Side-chain choices for a minibinder against a Streptomyces TetR family protein

This site asks a binder to cover nonpolar patches on several helices while accommodating the histidines, arginines and aspartate that lie among them. The target was a TetR family transcriptional regulator C-terminal domain-containing protein from Streptomyces, and the binder was a 79-residue miniprotein. However plausible they look, all structures and binding effects here were computed, not measured.

Target sequence: MARDAGMDTPESCAHHLAFLCTDLTDPQLYERALAVHRARRRAIEALLTEAADAGELRAGTDAAALAGTVQAITAGAGLCWAVERRGGLAERLRRELDAVLREYGFTDADGTRPDFAAHWAKSPEEEHGPLGDPL

Starting binder: MKIKLVDEDGKEFFFEDIKYGIKMALSILKVLKEENGEITKEDIDMIFRSGLGLEIKNLTEEDFKELKEFFEKKIKELN

In silico complex, binder last:
């Protein structure tokens, strides 16, 4: 039950895409979907800004522009994973994000960099549901 | 909280059992709250649909209040 609800299967990702397609074609849902899309970009930008403040990105990196790239990559990785049905989503996201973020100075040389993939996929440090201590 | 969610095939889940995508969902809701002053039912519904591929079934006003309070608490814990 919990594993299925974790959205860490290709079928779950396909269901996410199906809802998105509906939201994009329904005028009453579209404006809300756009608002969430924009908020997601700003949330990603905040994560990248934290990395820049920690010295983990190349000096002068445009976090707002990079956020748009990261958003596109995570969406594309999920789509490709739903089609291919191989491996884990978290591993795929890490691979795709690492390839791009290295171009901006993001390194994994000492193994202390943030795990951006955990924001979209199952996190090993998450042992409870969204409620923390469910009743 | 026993809030029920369904996927596109009609498979049912309970909100308390979801362990994926929550950090990003919280980050998005924080932005929406900062920009709009509040978190609405429509925000929450869209976050589940677009972020998790799930739809909330039969959300009562009591359940919405509990869910909103839960998210607002978790957002404070982010910072």
């Amino acid at each position: 039950m919990a594993r299925d609800a974790g959205m860490d299967t290709p079928e779950s990702c396909a269901h996410h895409l199906a809802f998105l397609c509906t939201d994009l074609t329904d005028p009453q849902l579209y404006e809300r979907a756009l608002a969430v899309h924009r908020a997601r970009r700003r949330a990603i930008e905040a994560l990248l800004t934290e990395a820049a403040d920690a010295g983990e990105l190349r000096a002068g990196t445009d976090a707002a522009a990079l956020a748009g790239t990261v958003q596109a990559i995570t969406a594309g990785a999920g789509l490709c994973w739903a089609v291919e049905r191989r491996g884990g989503l978290a591993e795929r996201l890490r691979r795709e994000l690492d390839a791009v973020l290295r171009e901006y100075g993001f390194t994994d040389a000492d193994g202390t960099r943030p795990d951006f993939a955990a924001h979209w996929a199952k996190s090993p440090e998450e042992e409870h549901g969204p409620l923390g201590d469910p009743l | 909280m026993k809030i029920k969610l369904v996927d596109e095939d009609g498979k049912e889940f309970f909100f308390e059992d979801i362990k994926y995508g929550i950090k990003m969902a919280l980050s998005i809701l924080k932005v929406l709250k900062e920009e709009n002053g509040e978190i609405t039912k429509e925000d929450i519904d869209m976050i589940f649909r677009s972020g998790l591929g799930l739809e909330i079934k039969n959300l009562t006003e009591e359940d919405f209040k509990e869910l909103k309070e839960f998210f607002e608490k978790k957002i404070k814990e982010l910072n």

1. Grafting E55V onto the starting binder greatly loosened its predicted grip. Binder loop residue E55 had rested against target F19, and with valine no reliable pose emerged. Although valine is more hydrophobic, its short, branched side chain may have lacked the reach or distorted the loop. E55 stayed.

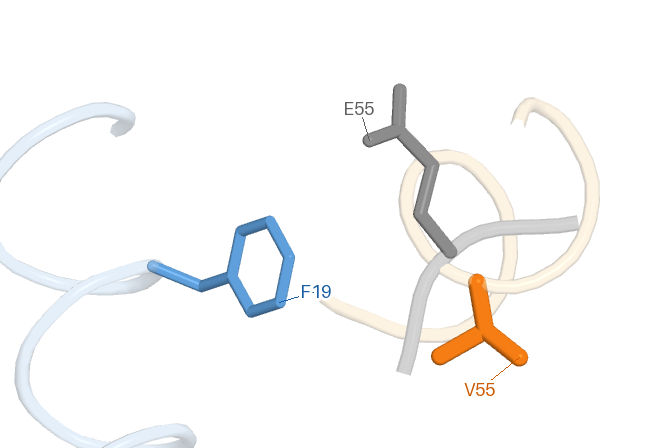
E55V laid onto the earlier pose near target F19, with the old side chain gray, the new one orange and target residues blue. Only one of the repeated predictions is pictured each time, with dashes for its possible hydrogen bonds; only those that persist from model to model count as bonds in the text.

2. Here's what I22S did to this binder: it raised predicted affinity. The loop isoleucine had leaned on target P130, whereas serine only grazed target H119 and W120. Binder M46 and I47 also lost some packing, so the contacts did not explain the gain, though a small polar residue may have suited the loop better. I22S was carried forward.

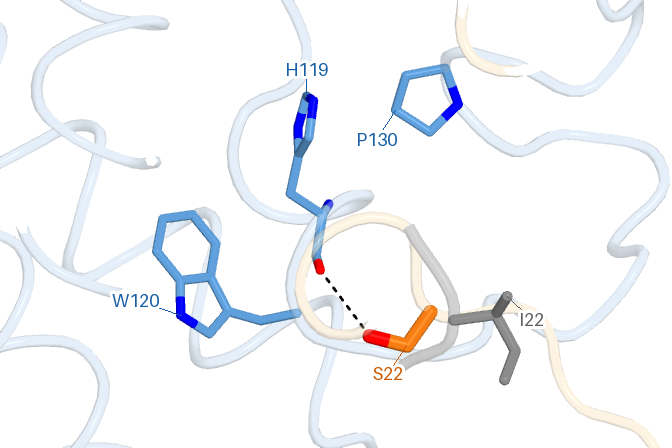
I22S with target H119, W120 and P130.

3. The G21I variant's affinity was estimated to be higher than that of the best design so far. The loop glycine had scarcely reached target K122, but isoleucine settled against target L131, as did binder I18. Binder L52 also met target A5. The added nonpolar packing plausibly outweighed a lost contact between binder M46 and target D23, and G21I was kept.

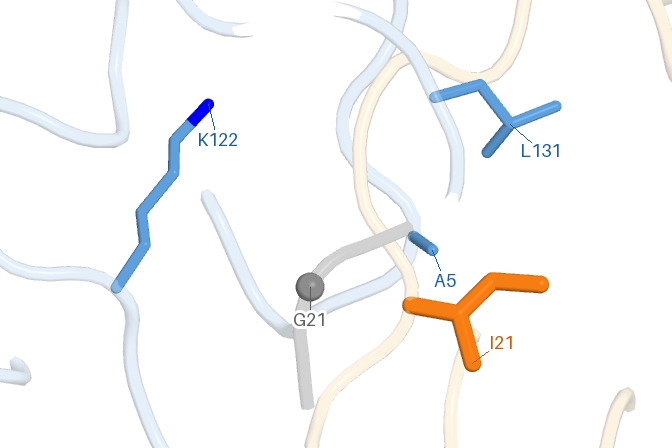
G21I with target A5, K122 and L131.

4. With D17E present, the binder's hold was expected to stay about the same. This loop position kept its negative charge and remained peripheral, brushing target D4 instead of M1 and R3. Binder F15, I18 and I21 all left target L131 at no evident cost, which cast doubt on how much that patch mattered. D17 was retained.

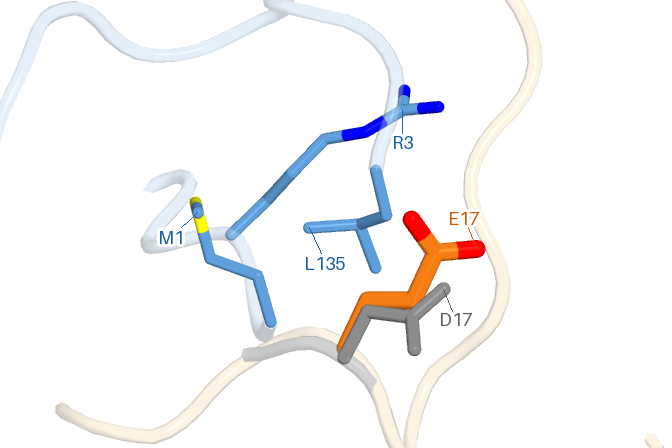
D17E with target M1, R3 and L135.

5. Putting R49K into the best design so far weakened its modelled grip. In helix 2, arginine had lain against target F19 and formed a salt bridge with target D23. Lysine kept the F19 contact and made a backbone hydrogen bond to target H16, but the bridge vanished and the pose moved. Positive charge alone apparently could not replace arginine's longer, forked side chain, so R49 stayed.

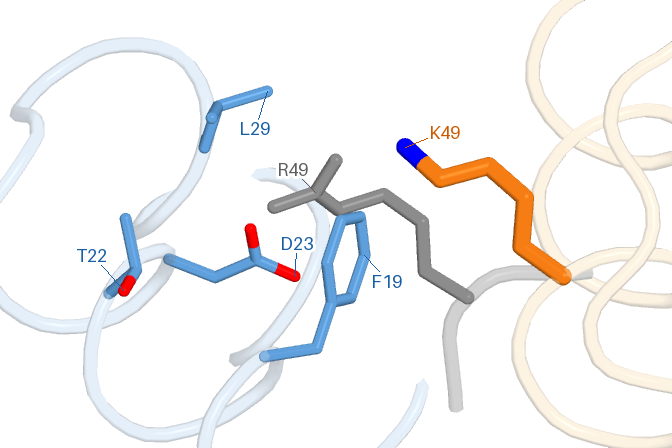
R49K with target F19, T22, D23 and L29.

6. Here's what K19Y and I28R did together: they sharply lowered predicted affinity, leaving no dependable pose. Loop residue K19 had made only glancing contacts, while I28 in helix 1 had packed against target A39 and R40. An arginine beside R40 could have replaced snug packing with repulsion, but the tyrosine's share was unknown. Neither change was kept.

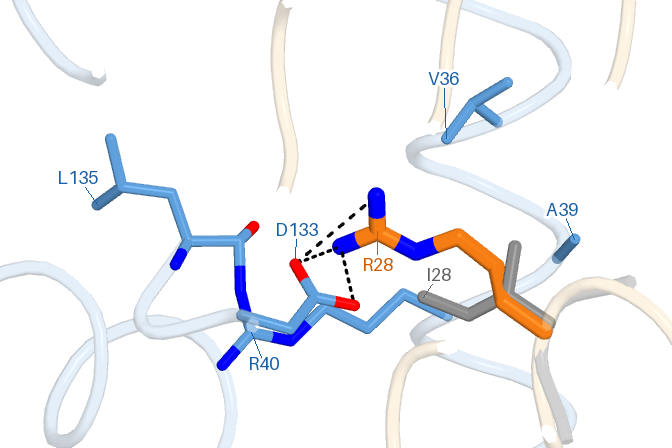
I28R with target V36, A39 and R40.

7. The affinity of the variant with F13Y and M46E was estimated to exceed that of the best design so far. In strand 2, F13 had contacted target R3, whereas tyrosine just skimmed target M1. In helix 2, glutamate preserved methionine's packing against target R32, A33 and V36, although it approached the like-charged D23. Binder D45 gained a salt bridge to target R32, and binder I47 and S50 met target V36 and L20, respectively, while contacts with target L131 fell away. A better-seated helix 2 was a plausible cause, but neither change was tested alone. Both were carried forward.

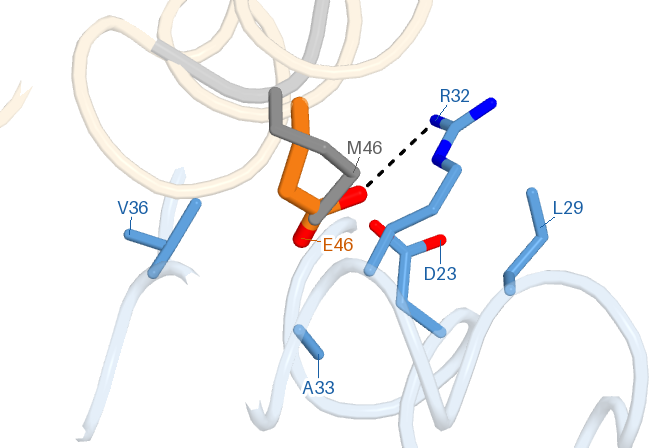
M46E with target D23, R32, A33 and V36.

8. Once L26E and I47V were present, the computed hold loosened greatly. Position 26 in helix 1 had no lasting target contact before or after, and position 47 in helix 2 still touched target V36. Yet the binder shifted, its E8 leaving target A18 and its I28 leaving V36. Swapping a leucine for a charge while trimming an isoleucine may have disturbed the binder's own core. Both were dropped.

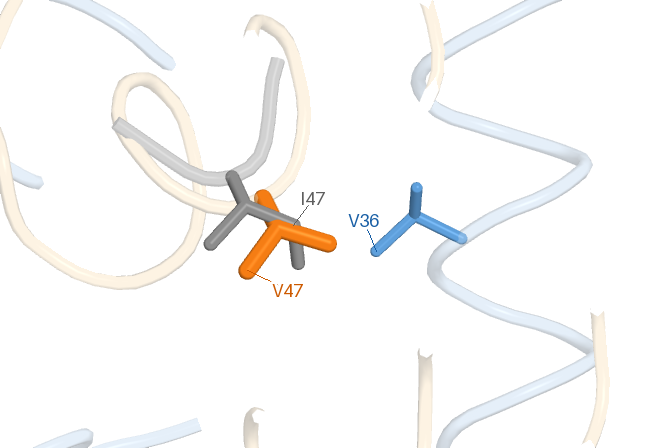
I47V with target V36.

9. Adding I18A and D45K to the best design so far loosened its predicted grip. Loop residue I18 had touched target A5, and D45 in helix 2 had paired with target R32. Neither replacement held a steady contact, and the pose moved. Lost nonpolar bulk and a positive charge near R32 could each have hurt, despite new contacts with target D4, A5 and H15 elsewhere. The pair was discarded.

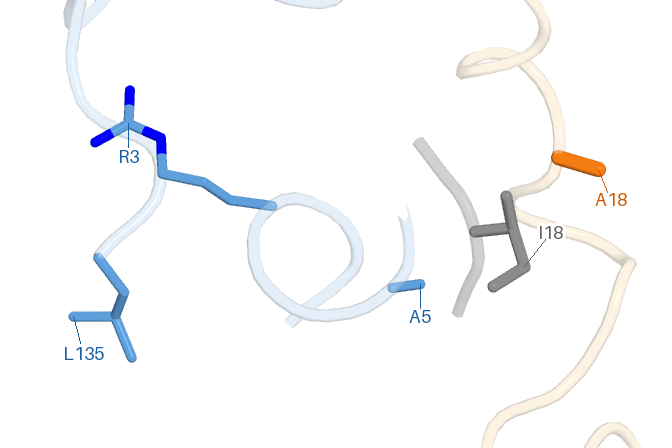
I18A with target R3, A5 and L135.

10. Here's what K11L with S50H did: it cut modelled affinity steeply. Position 11 in strand 2 went from no stable contact to grazing target R3. In helix 2, histidine kept serine's contact with target L20, reached A33 and hydrogen-bonded to D23, but lost the backbone hydrogen bond to target H16. Binder E46 also left D23 and A33, suggesting that the ring crowded its neighbor, though K11L could have contributed. Neither was adopted.

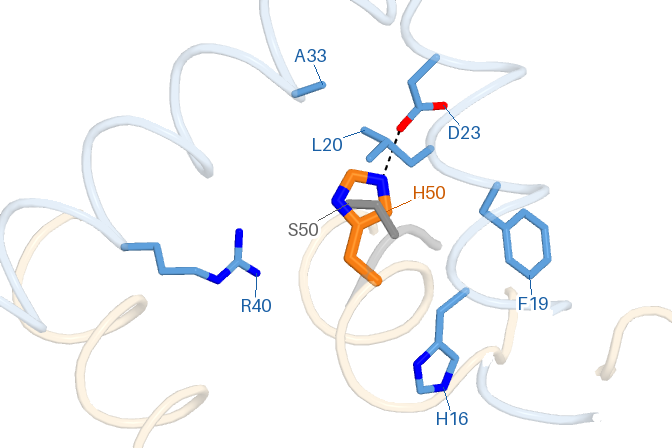
S50H with target H16, L20, D23 and A33.

11. The variant carrying Y20F and L32E had an estimated affinity far below that of the best design so far, and it could not be placed with confidence. Loop residue Y20 had hydrogen-bonded to the backbone of target K122, and L32 in helix 1 had covered target A35 and A39. Removing the hydroxyl, pressing a carboxylate against alanines, or both could have been responsible. Y20 and L32 stayed.

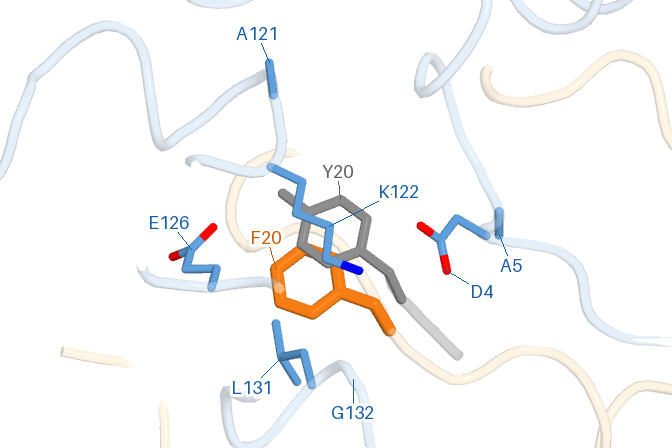
Y20F laid onto the earlier pose, with target A5, K122 and L131.

12. With E46F in place, the binder's hold was predicted to slacken greatly. Phenylalanine still met target R32 and V36 but gave up glutamate's contacts with D23 and A33. Farther away, binder D7, E8 and D9 lost contacts with target H15 and A18. Since both methionine and glutamate had fitted here, this helix 2 position seemed to prefer a flexible, unbranched chain to a rigid ring. E46 remained.

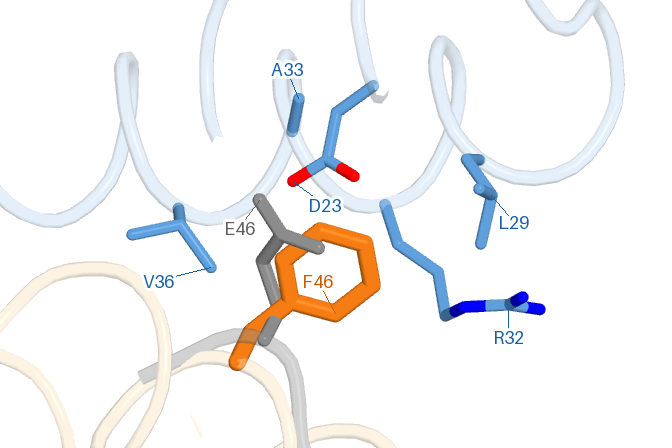
E46F with target D23, R32, A33 and V36.

13. Grafting V6L and S50M onto the best design so far reduced its computed grip. Position 6 in strand 1 only brushed target F19 either way. Methionine at position 50 touched target L20 and V36, but serine's backbone hydrogen bond to target H16 disappeared, as did the bond from binder D9 to target H15. As with histidine, extra bulk may have unseated helix 2, although neither replacement was tested alone. Both changes were left behind.

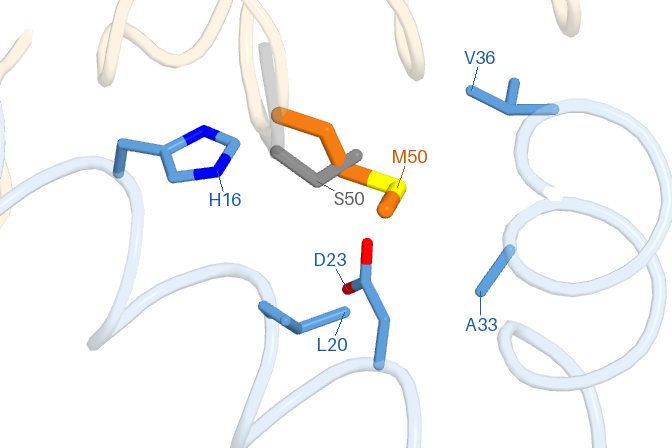
S50M with target H16, L20 and V36.

14. Here's what E8K and S27R did to the binder: they raised its expected affinity. The loop lysine kept glutamate's contacts with target H15 and A18 and added F19. In helix 1, serine had hardly reached target A43, whereas arginine extended to target L47. Both long side chains probably offered useful hydrocarbon surface, since neither formed a salt bridge. Binder K23 also gained a backbone hydrogen bond with target A121 and packing against P124, and binder L52 met target M7. The credit could not be divided, and both changes were kept.

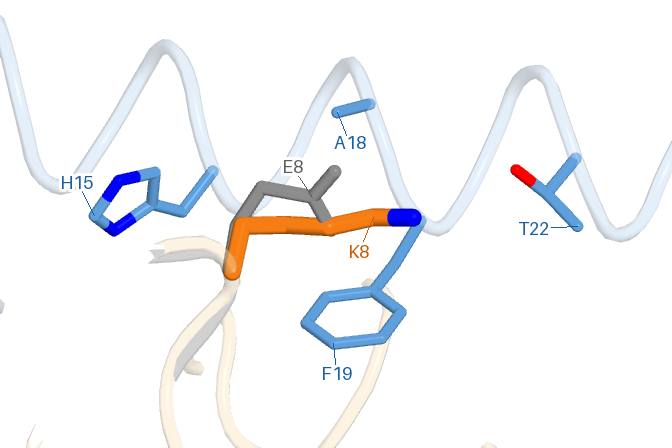
E8K with target H15, A18, F19 and T22.

15. The affinity of the variant with E42K and L54V was estimated to be close to that of the best design so far. In helix 2, E42 had rested against target R32 without a salt bridge, and lysine drew back to a faint contact. Loop position 54 stayed at the fringe of target F19. Both positions appeared tolerant, but neither change was carried forward.

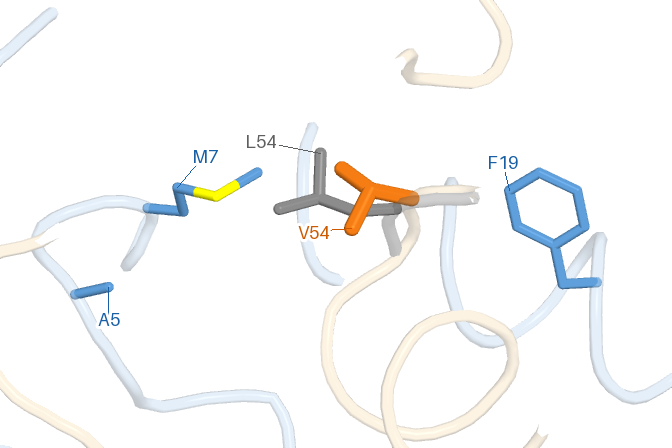
L54V with target A5, M7 and F19.

16. With G51A present, the modelled hold was roughly unchanged. The helix 2 glycine had made a backbone hydrogen bond to target H16, which alanine merely skimmed. Binder K23 lost its contacts with target A121 and P124, and binder L52 left target M7. The contacts did not explain why these losses cost so little. G51 stayed.

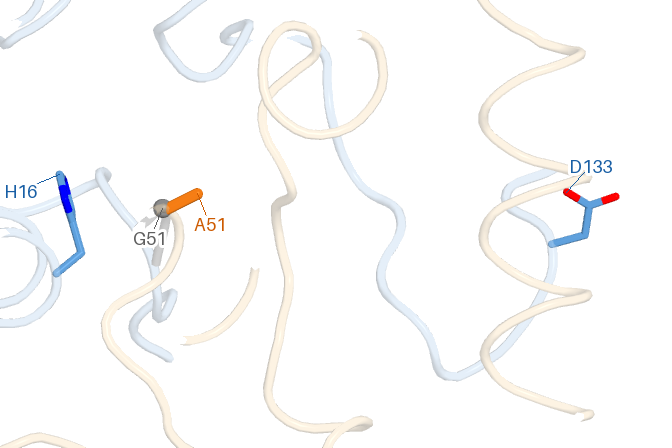
G51A with target H16 and D133.

17. Introducing R49D and G53F into the best design so far loosened its predicted grip. Aspartate lost arginine's salt bridge to target D23 and barely reached F19. In the following loop, glycine had lain near target H15, H16 and F19, but phenylalanine found no steady partner. The pose shifted, and binder D7, K8 and D9 lost contacts with target H15 and A18. Losing the bridge was a likely cause, given R49K, though replacing glycine may also have strained the loop. Neither was kept.

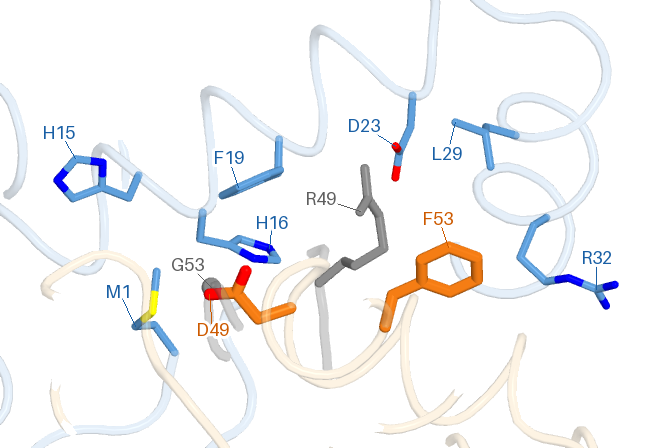
R49D and G53F with target H15, H16, F19 and D23.

The best design overall was design 14, which carried E8K, F13Y, G21I, I22S, S27R and M46E. It was predicted to bind far better than the start, with a confidently modelled interface.

Final binder: MKIKLVDKDGKEYFFEDIKYISKMALRILKVLKEENGEITKEDIDEIFRSGLGLEIKNLTEEDFKELKEFFEKKIKELN

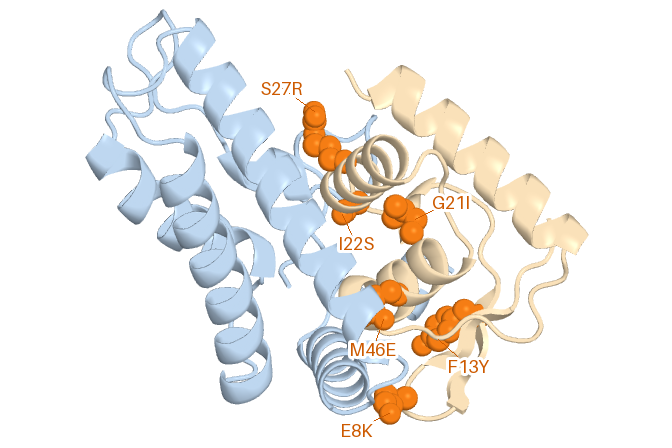
The final complex, with the target pale blue, the binder pale orange and side chains that differ from the start as orange spheres.

For this target, the predictions favored a binder whose helix 2 matched the local charges: R49 paired with target D23 and covered F19, while D45 and E46 paired with target R32. They also favored a small residue at binder position 50, next to the backbone that hydrogen-bonded to target H16. On helix 1, nonpolar I28, V31 and L32 surrounded target A39, E35 bridged to target R42, M24 lay against target H119 and W120, and the long R27 reached target L47. In the binder's loops, the preferred residues were serine at 22, isoleucine at 21, tyrosine at 20, and the long side chains of K8 and E55 beside target F19.

The clearest things the predictions disfavored in the binder were valine at 55, phenylalanine at 46 and lysine at 49. With less certainty, because the changes came in pairs, they also argued against bulk at 50, charge reversal at 45 or 49, and charged residues at the nonpolar positions 26, 28 and 32.